Researcher: The target is an SCP domain-containing protein from Pleosporales, possibly just one domain of it: MGMKTLAYDSKLESNAMDTVESSKGAMVHKLNEGTLGQVLAPGDANHFEHVFVGGWLCEMPSLPGLGDVCQRESKGWAYNGQTGHAEILTSKEYSKIGCALSTGIWCCDLA

The starting design is a minibinder of 85 residues: WSHRERILLMLRRILEKVKRGELRGADSLNLEAALQTLTDSPKARAFAAEIEGGFKDSIYSPKLGRFLTKEEAIKKIEEVIKEAQ

Here is the predicted structure of the unmutated complex.
């Protein structure tokens, strides 16, 4: 077992929705009360795995549990040496996650 | 602690990691997010506009075309904390 399990949290989902709605389609962070980490990426409702796995986790394709999924899910993403999204999503500092989509932007808040 | 004070605490913790040479990509991404949250701080807005977080080990500046030095990052973060506290 390589990855920690995050518990879904509705307050963090609400924080994520506020971020993407208030940004009006811009990729701008907003850490609302209760949020300790946040990741943003463009995407749509039918492709959450492409965003979550391909856009964020596959910054570090050797993470346990990914196997060879990054061969498929990394298509369309550019990785210029950034690791921050994968680090946040796999950090032992967080135990909860909530995600929302608006205006073509997925946001996940963590705490 | 207020929400603002918690954002400032996050910045102070990131500052210490910079001083110790322990900055990670998660930290610089959290820096970007914290700065963008402090919308009433002109220095926070200016710093956020000139950096890109998420890179391992350092804070990238597209404006300068290079990573910030340790001293540059310390100075900028300290300036934001002083203005916002």

Where do they meet?

Modeller: Mainly along two stretches of the target. One is a loop around H29 and L31, met by binder H3, I7 and M10 from helix 1 and A33, Q36 and T37 from helix 2. The other runs from target N80 to I88, a loop leading into a helix. There, binder R24, G25 and A26 gather around target E87, binder L29 lies against the helix, and the binder loop from E52 to F55 follows target N80 to G84. Every structure and effect here comes from a computed prediction of the interface, not from measurement.

Researcher: Can the first edit, A26S, be regarded as beneficial?

Modeller: No, it is predicted to be inconsequential. Binder A26, early in helix 2, touches target E87 and hydrogen bonds to it through the backbone. Serine keeps both contacts and adds a side-chain hydrogen bond, which may only replace bonds to water. The starting sequence remains the working design, on which the next edit is made.

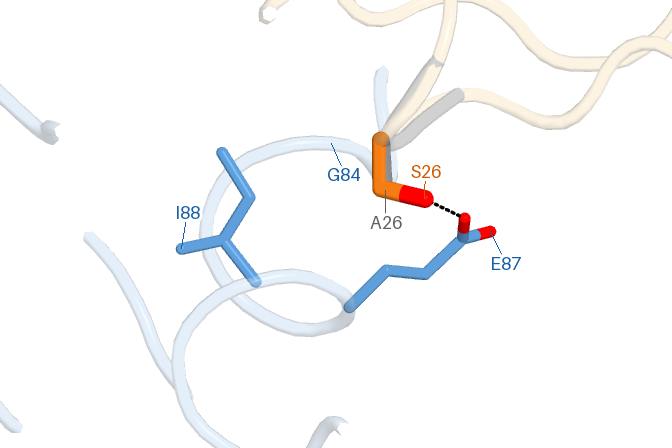
Binder edit A26S beside target G84, E87 and I88, with the old side chain gray, the new one orange and target residues blue. Only one of the repeated predictions is pictured each time, with dashes for its possible hydrogen bonds; the description keeps to bonds found in a majority of the models.

Researcher: Do F55K and K56P together reduce affinity for the target?

Modeller: No, they raise the predicted affinity, and both enter the working design. In the binder loop, F55 rests against target N80, G81 and Q82. Lysine still lies along N80 and Q82 and adds a hydrogen bond to the N80 backbone, which plausibly suits this polar surface. Binder position 56 only grazes the target either way, though proline may stiffen the loop. Neither edit can be credited alone, and the gain comes despite lost hydrogen bonds from binder N30 to target Y94 and binder G53 to target Q82.

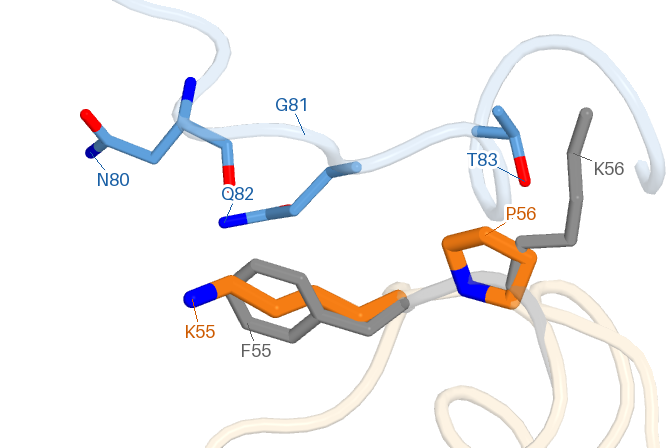
Binder edits F55K and K56P beside target N80, G81, Q82 and T83.

Researcher: How would you characterise M10Q, G53N and K55R together?

Modeller: Predicted binding is impaired, so they are dropped. Binder M10 sits against target L31, a hydrophobic contact that glutamine mostly gives up. Binder R55 keeps the bond to the target N80 backbone but loses the packing against N80 and Q82, while binder N53 gains a backbone bond to Q82. Lost packing may be the cost, but the edits are not separated.

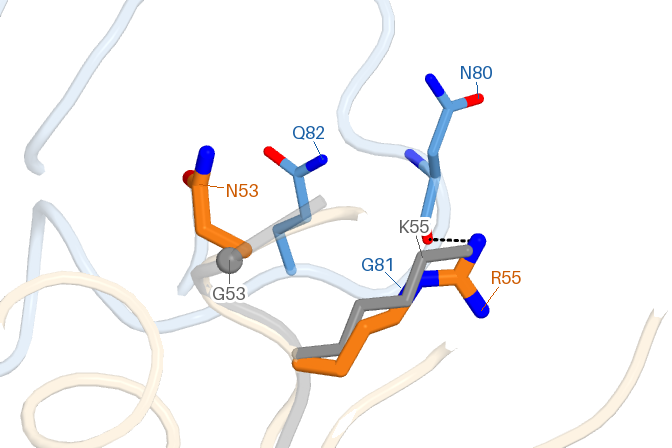
Binder edits K55R and G53N beside target N80, G81 and Q82.

Researcher: Does K55G raise, lower or preserve binding?

Modeller: It lowers predicted binding, and K55 stays. Glycine loses the hydrogen bond to target N80 and the packing against N80 and Q82. It may also make the binder loop too flexible.

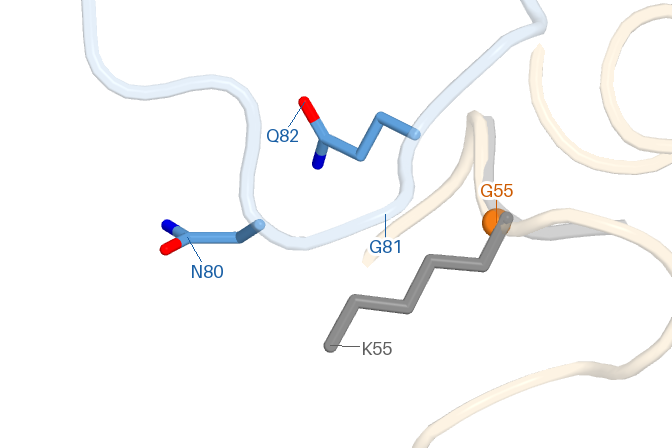
Binder edit K55G beside target N80, G81 and Q82.

Researcher: Is W1Q beneficial for engaging the target?

Modeller: Yes, the predicted benefit is large, and Q1 joins the working design. Neither residue at this end of the binder makes a lasting contact with the target. The hydrogen bond from binder N30 to target Y94 returns, but the contacts do not really explain so large a gain.

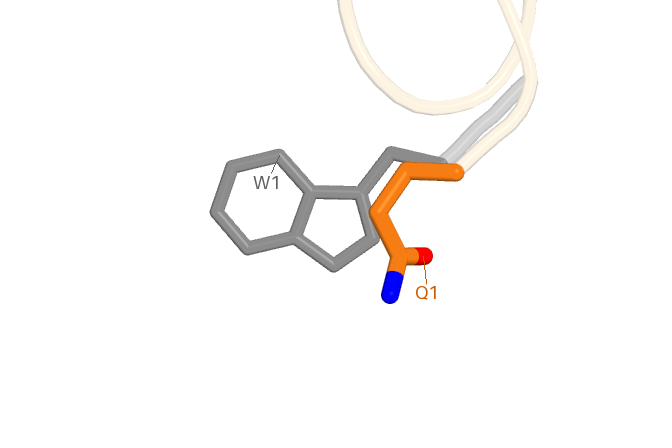
Binder edit W1Q, with no target residue near enough to draw.

Researcher: Do M10I, A26S and Q36E reduce affinity?

Modeller: Yes, they reduce the modelled affinity and are not kept. Binder S26 adds a hydrogen bond to target E87 and contact with I88, and binder E36 retains glutamine's contacts with target V28 and H29. The visible loss is at binder position 10: methionine reaches target L31 and L36, whereas the shorter, branched isoleucine hardly meets L31. That makes M10I a suspect, though this step does not isolate it.

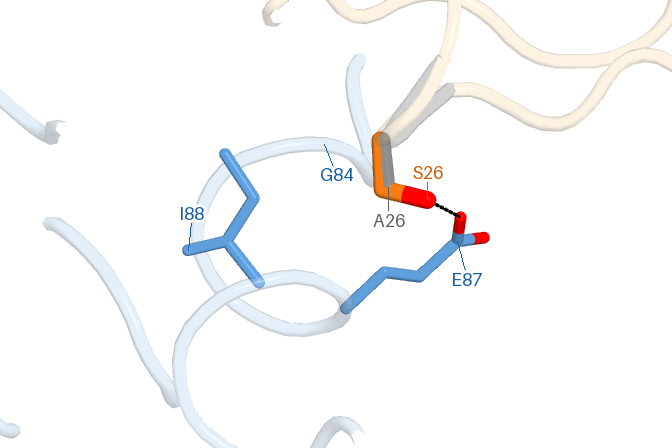
Binder edit A26S beside target G84, E87 and I88.

Researcher: Characterise the outcome of G25R, N30V and G54Y.

Modeller: Predicted binding is greatly impaired, and the working design stands. Beforehand, binder G25 bonds through its backbone to target E87, binder N30 bonds to target Y94, and binder G54 pairs backbone to backbone with target T83 and G84. The edited binder cannot be placed reliably, so its contacts are unknown. Bulky replacements for the glycines may prevent those close backbone approaches.

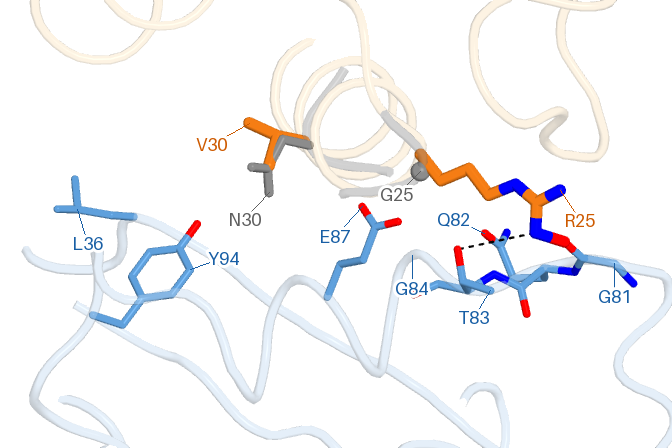
Binder edits G25R and N30V with target residues including T83, G84, E87 and Y94.

Researcher: Does A26S alone raise, lower or preserve binding in the present working design?

Modeller: It preserves predicted binding. Serine again adds a hydrogen bond to target E87 with no evident benefit, so alanine stays.

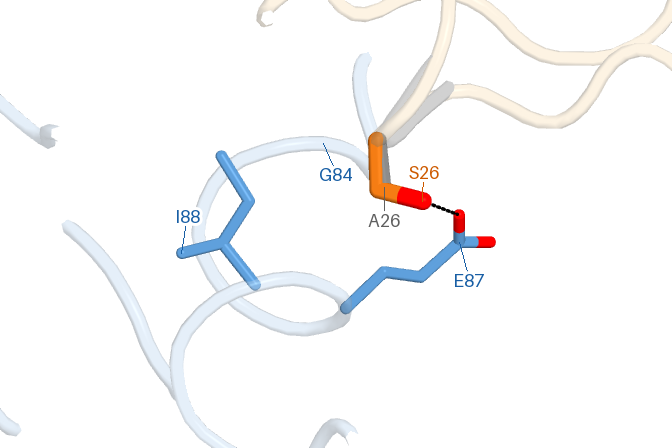
Binder edit A26S near target G84, E87 and I88.

Researcher: Can A26L be considered beneficial?

Modeller: No, it makes little predicted difference and is not adopted. Leucine keeps the backbone bond and packing with target E87 and also reaches I88. There seems to be room for a larger side chain, but little reward.

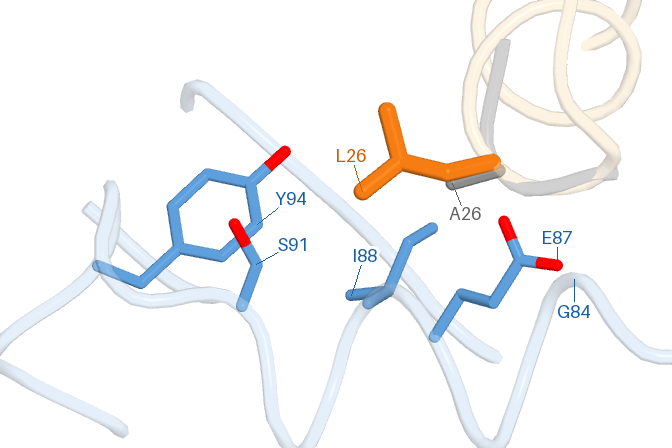
Binder edit A26L beside target G84, E87, I88, S91 and Y94.

Researcher: Do R24K and G25N reduce affinity?

Modeller: Yes, predicted affinity falls sharply, and both are discarded. Binder R24, just before helix 2, lies against target E87 and forms a salt bridge with it. Lysine has the same charge but scarcely contacts E87. Binder N25 keeps the backbone bond and adds hydrogen bonds to target T83 and E87. Elsewhere, binder M10 loses target L36 and binder K55 loses its packing on target Q82. The cost could lie in losing arginine, replacing glycine, or both.

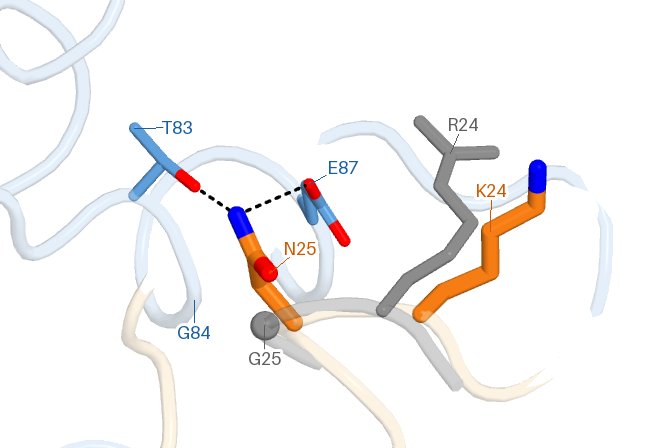
Binder edits G25N and R24K beside target T83, G84 and E87.

Researcher: What is the binding outcome of A26Q?

Modeller: Predicted binding is unchanged, and A26 stays. Glutamine holds the same backbone bond and packing with target E87. Alanine, serine and leucine do too, which suggests that the backbone matters more here than the side chain.

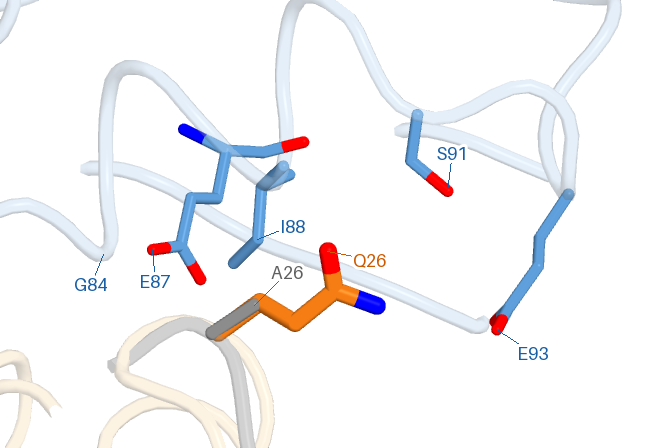
Binder edit A26Q beside target G84, E87, I88, S91 and E93.

Researcher: Do E52N, G53Q and K55Q raise, lower or preserve binding?

Modeller: They lower predicted binding a great deal and are dropped. Binder N52 keeps the hydrogen bond to target Q82, and binder Q53 gains packing and a backbone bond there. However, binder K55 rests on Q82 in the working design, while Q55 has no stable partner. Binder M10, L29 and N30 also lose contacts with target L36, G84 and Y94, respectively. The altered loop may shift the wider interface, but no single edit can be blamed.

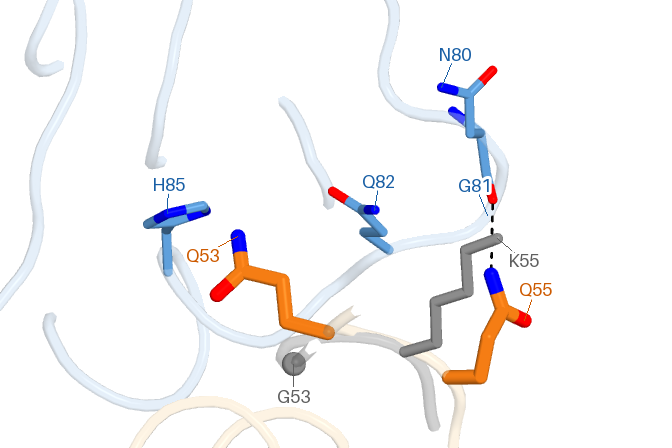
Binder edits K55Q and G53Q beside target N80, G81, Q82 and H85.

Researcher: Is G25P beneficial?

Modeller: No, it is predicted to be detrimental, so glycine stays. At the start of helix 2, binder G25 hydrogen bonds to target E87 through its backbone. Proline has no amide hydrogen to donate, and the bond disappears, a likely reason for the decline. Binder M10 also loses contact with target L36.

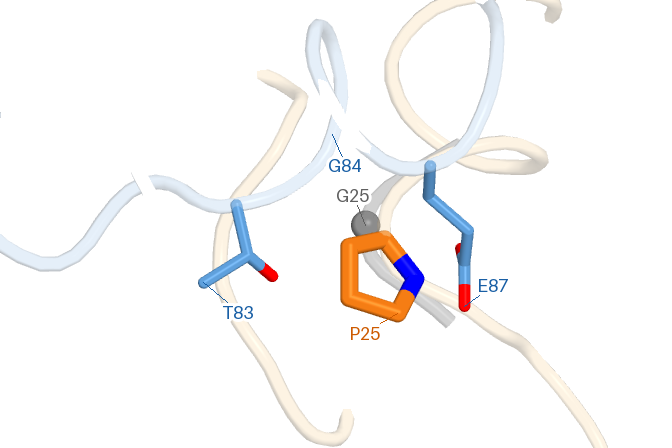
Binder edit G25P beside target T83, G84 and E87.

Researcher: Does K55S reduce affinity?

Modeller: No, it leaves the expected affinity about as it is, and the working design keeps K55. Serine only brushes target G81 and Q82, and binder M10 and N30 lose their contacts with target L36 and Y94. Lysine's packing therefore looks dispensable here. The earlier cost of glycine may owe more to flexibility, although that step came before W1Q.

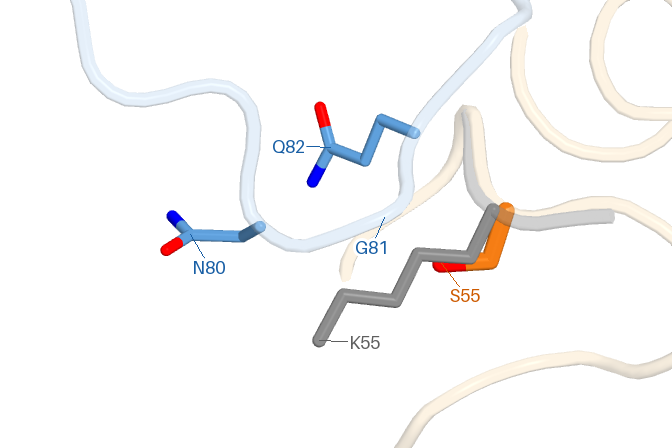
Binder edit K55S beside target N80, G81 and Q82.

Researcher: How would you characterise Q36E alone?

Modeller: Modelled binding is unchanged, and Q36 stays. Both residues, in binder helix 2, lie against target V28 and H29 and bond to the H29 backbone, so the charge appears tolerated. With A26S also neutral alone, M10I becomes the likeliest cause of the loss when those three were combined.

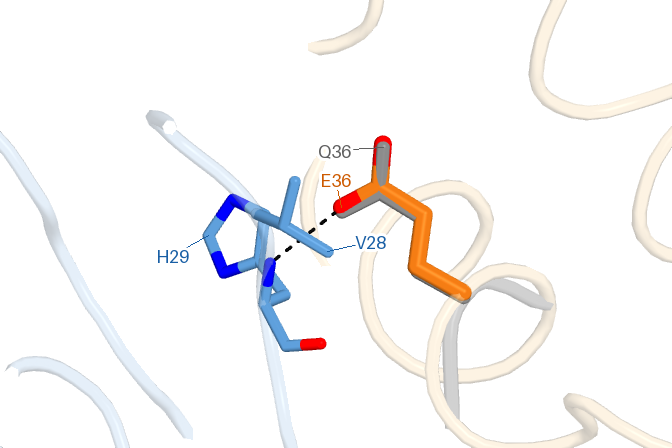
Binder edit Q36E beside target V28 and H29.

Researcher: Do H3N, S58A and P62I raise, lower or preserve binding?

Modeller: They raise predicted binding, and all are carried forward. In helix 1, binder N3 keeps histidine's hydrogen bond to the target L31 backbone and its contact with E33, but no longer rests on N32. Binder R6 now bonds to the backbones of target L31, N32 and T35, perhaps because the smaller asparagine makes room. Binder M10 and N30 lose target L36 and Y94. Binder loop positions 58 and 62 have no persistent target contact before or after, but could act indirectly, so the credit belongs to the group.

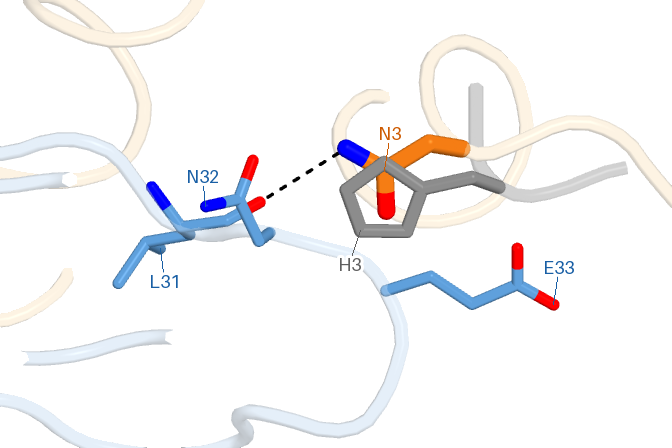
Binder edit H3N beside target L31, N32 and E33.

Researcher: Which design is best overall?

Modeller: The one carrying W1Q, H3N, F55K, K56P, S58A and P62I. It is predicted to bind far better than the start, with a confidently modelled interface: QSNRERILLMLRRILEKVKRGELRGADSLNLEAALQTLTDSPKARAFAAEIEGGKPDAIYSIKLGRFLTKEEAIKKIEEVIKEAQ

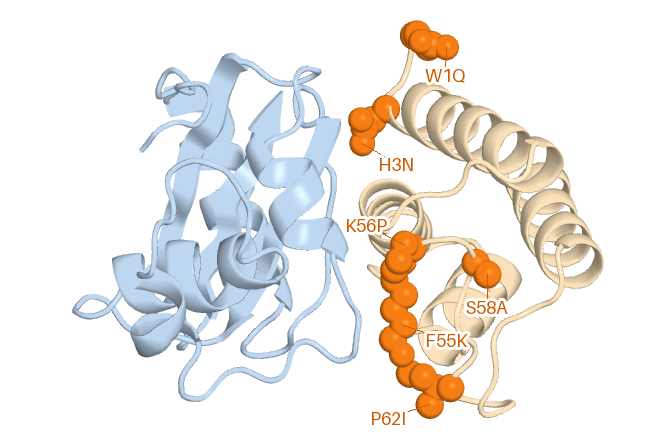
The whole final complex, with the target pale blue, the binder pale orange and side chains that differ from the start as orange spheres.

Researcher: What does this target want from a binder?

Modeller: Around target L31, the predictions favor hydrophobic cover from binder I7, M10 and A33, with polar side chains at binder N3, R6, Q36 and T37 bonding to the target loop's backbone. Methionine appears preferable at position 10, while position 36 accepts glutamine or glutamate.

At the target helix, they favor keeping binder R24 and G25 beside target E87, and binder L29 against target G84, H85 and I88. Binder position 26 accepts varied side chains while its backbone bond persists. Along target N80 to G84, they favor a binder loop with E52, G54, lysine or serine at 55, and P56. They also favor glutamine over tryptophan at binder position 1, for unclear reasons.

The predictions argue against proline at binder position 25 and glycine at 55. Less certainly, because those edits came in groups, they discourage replacing M10 or R24 and adding side chains at G25, G53 or G54. An extra hydrogen bond alone is no assurance of better predicted binding.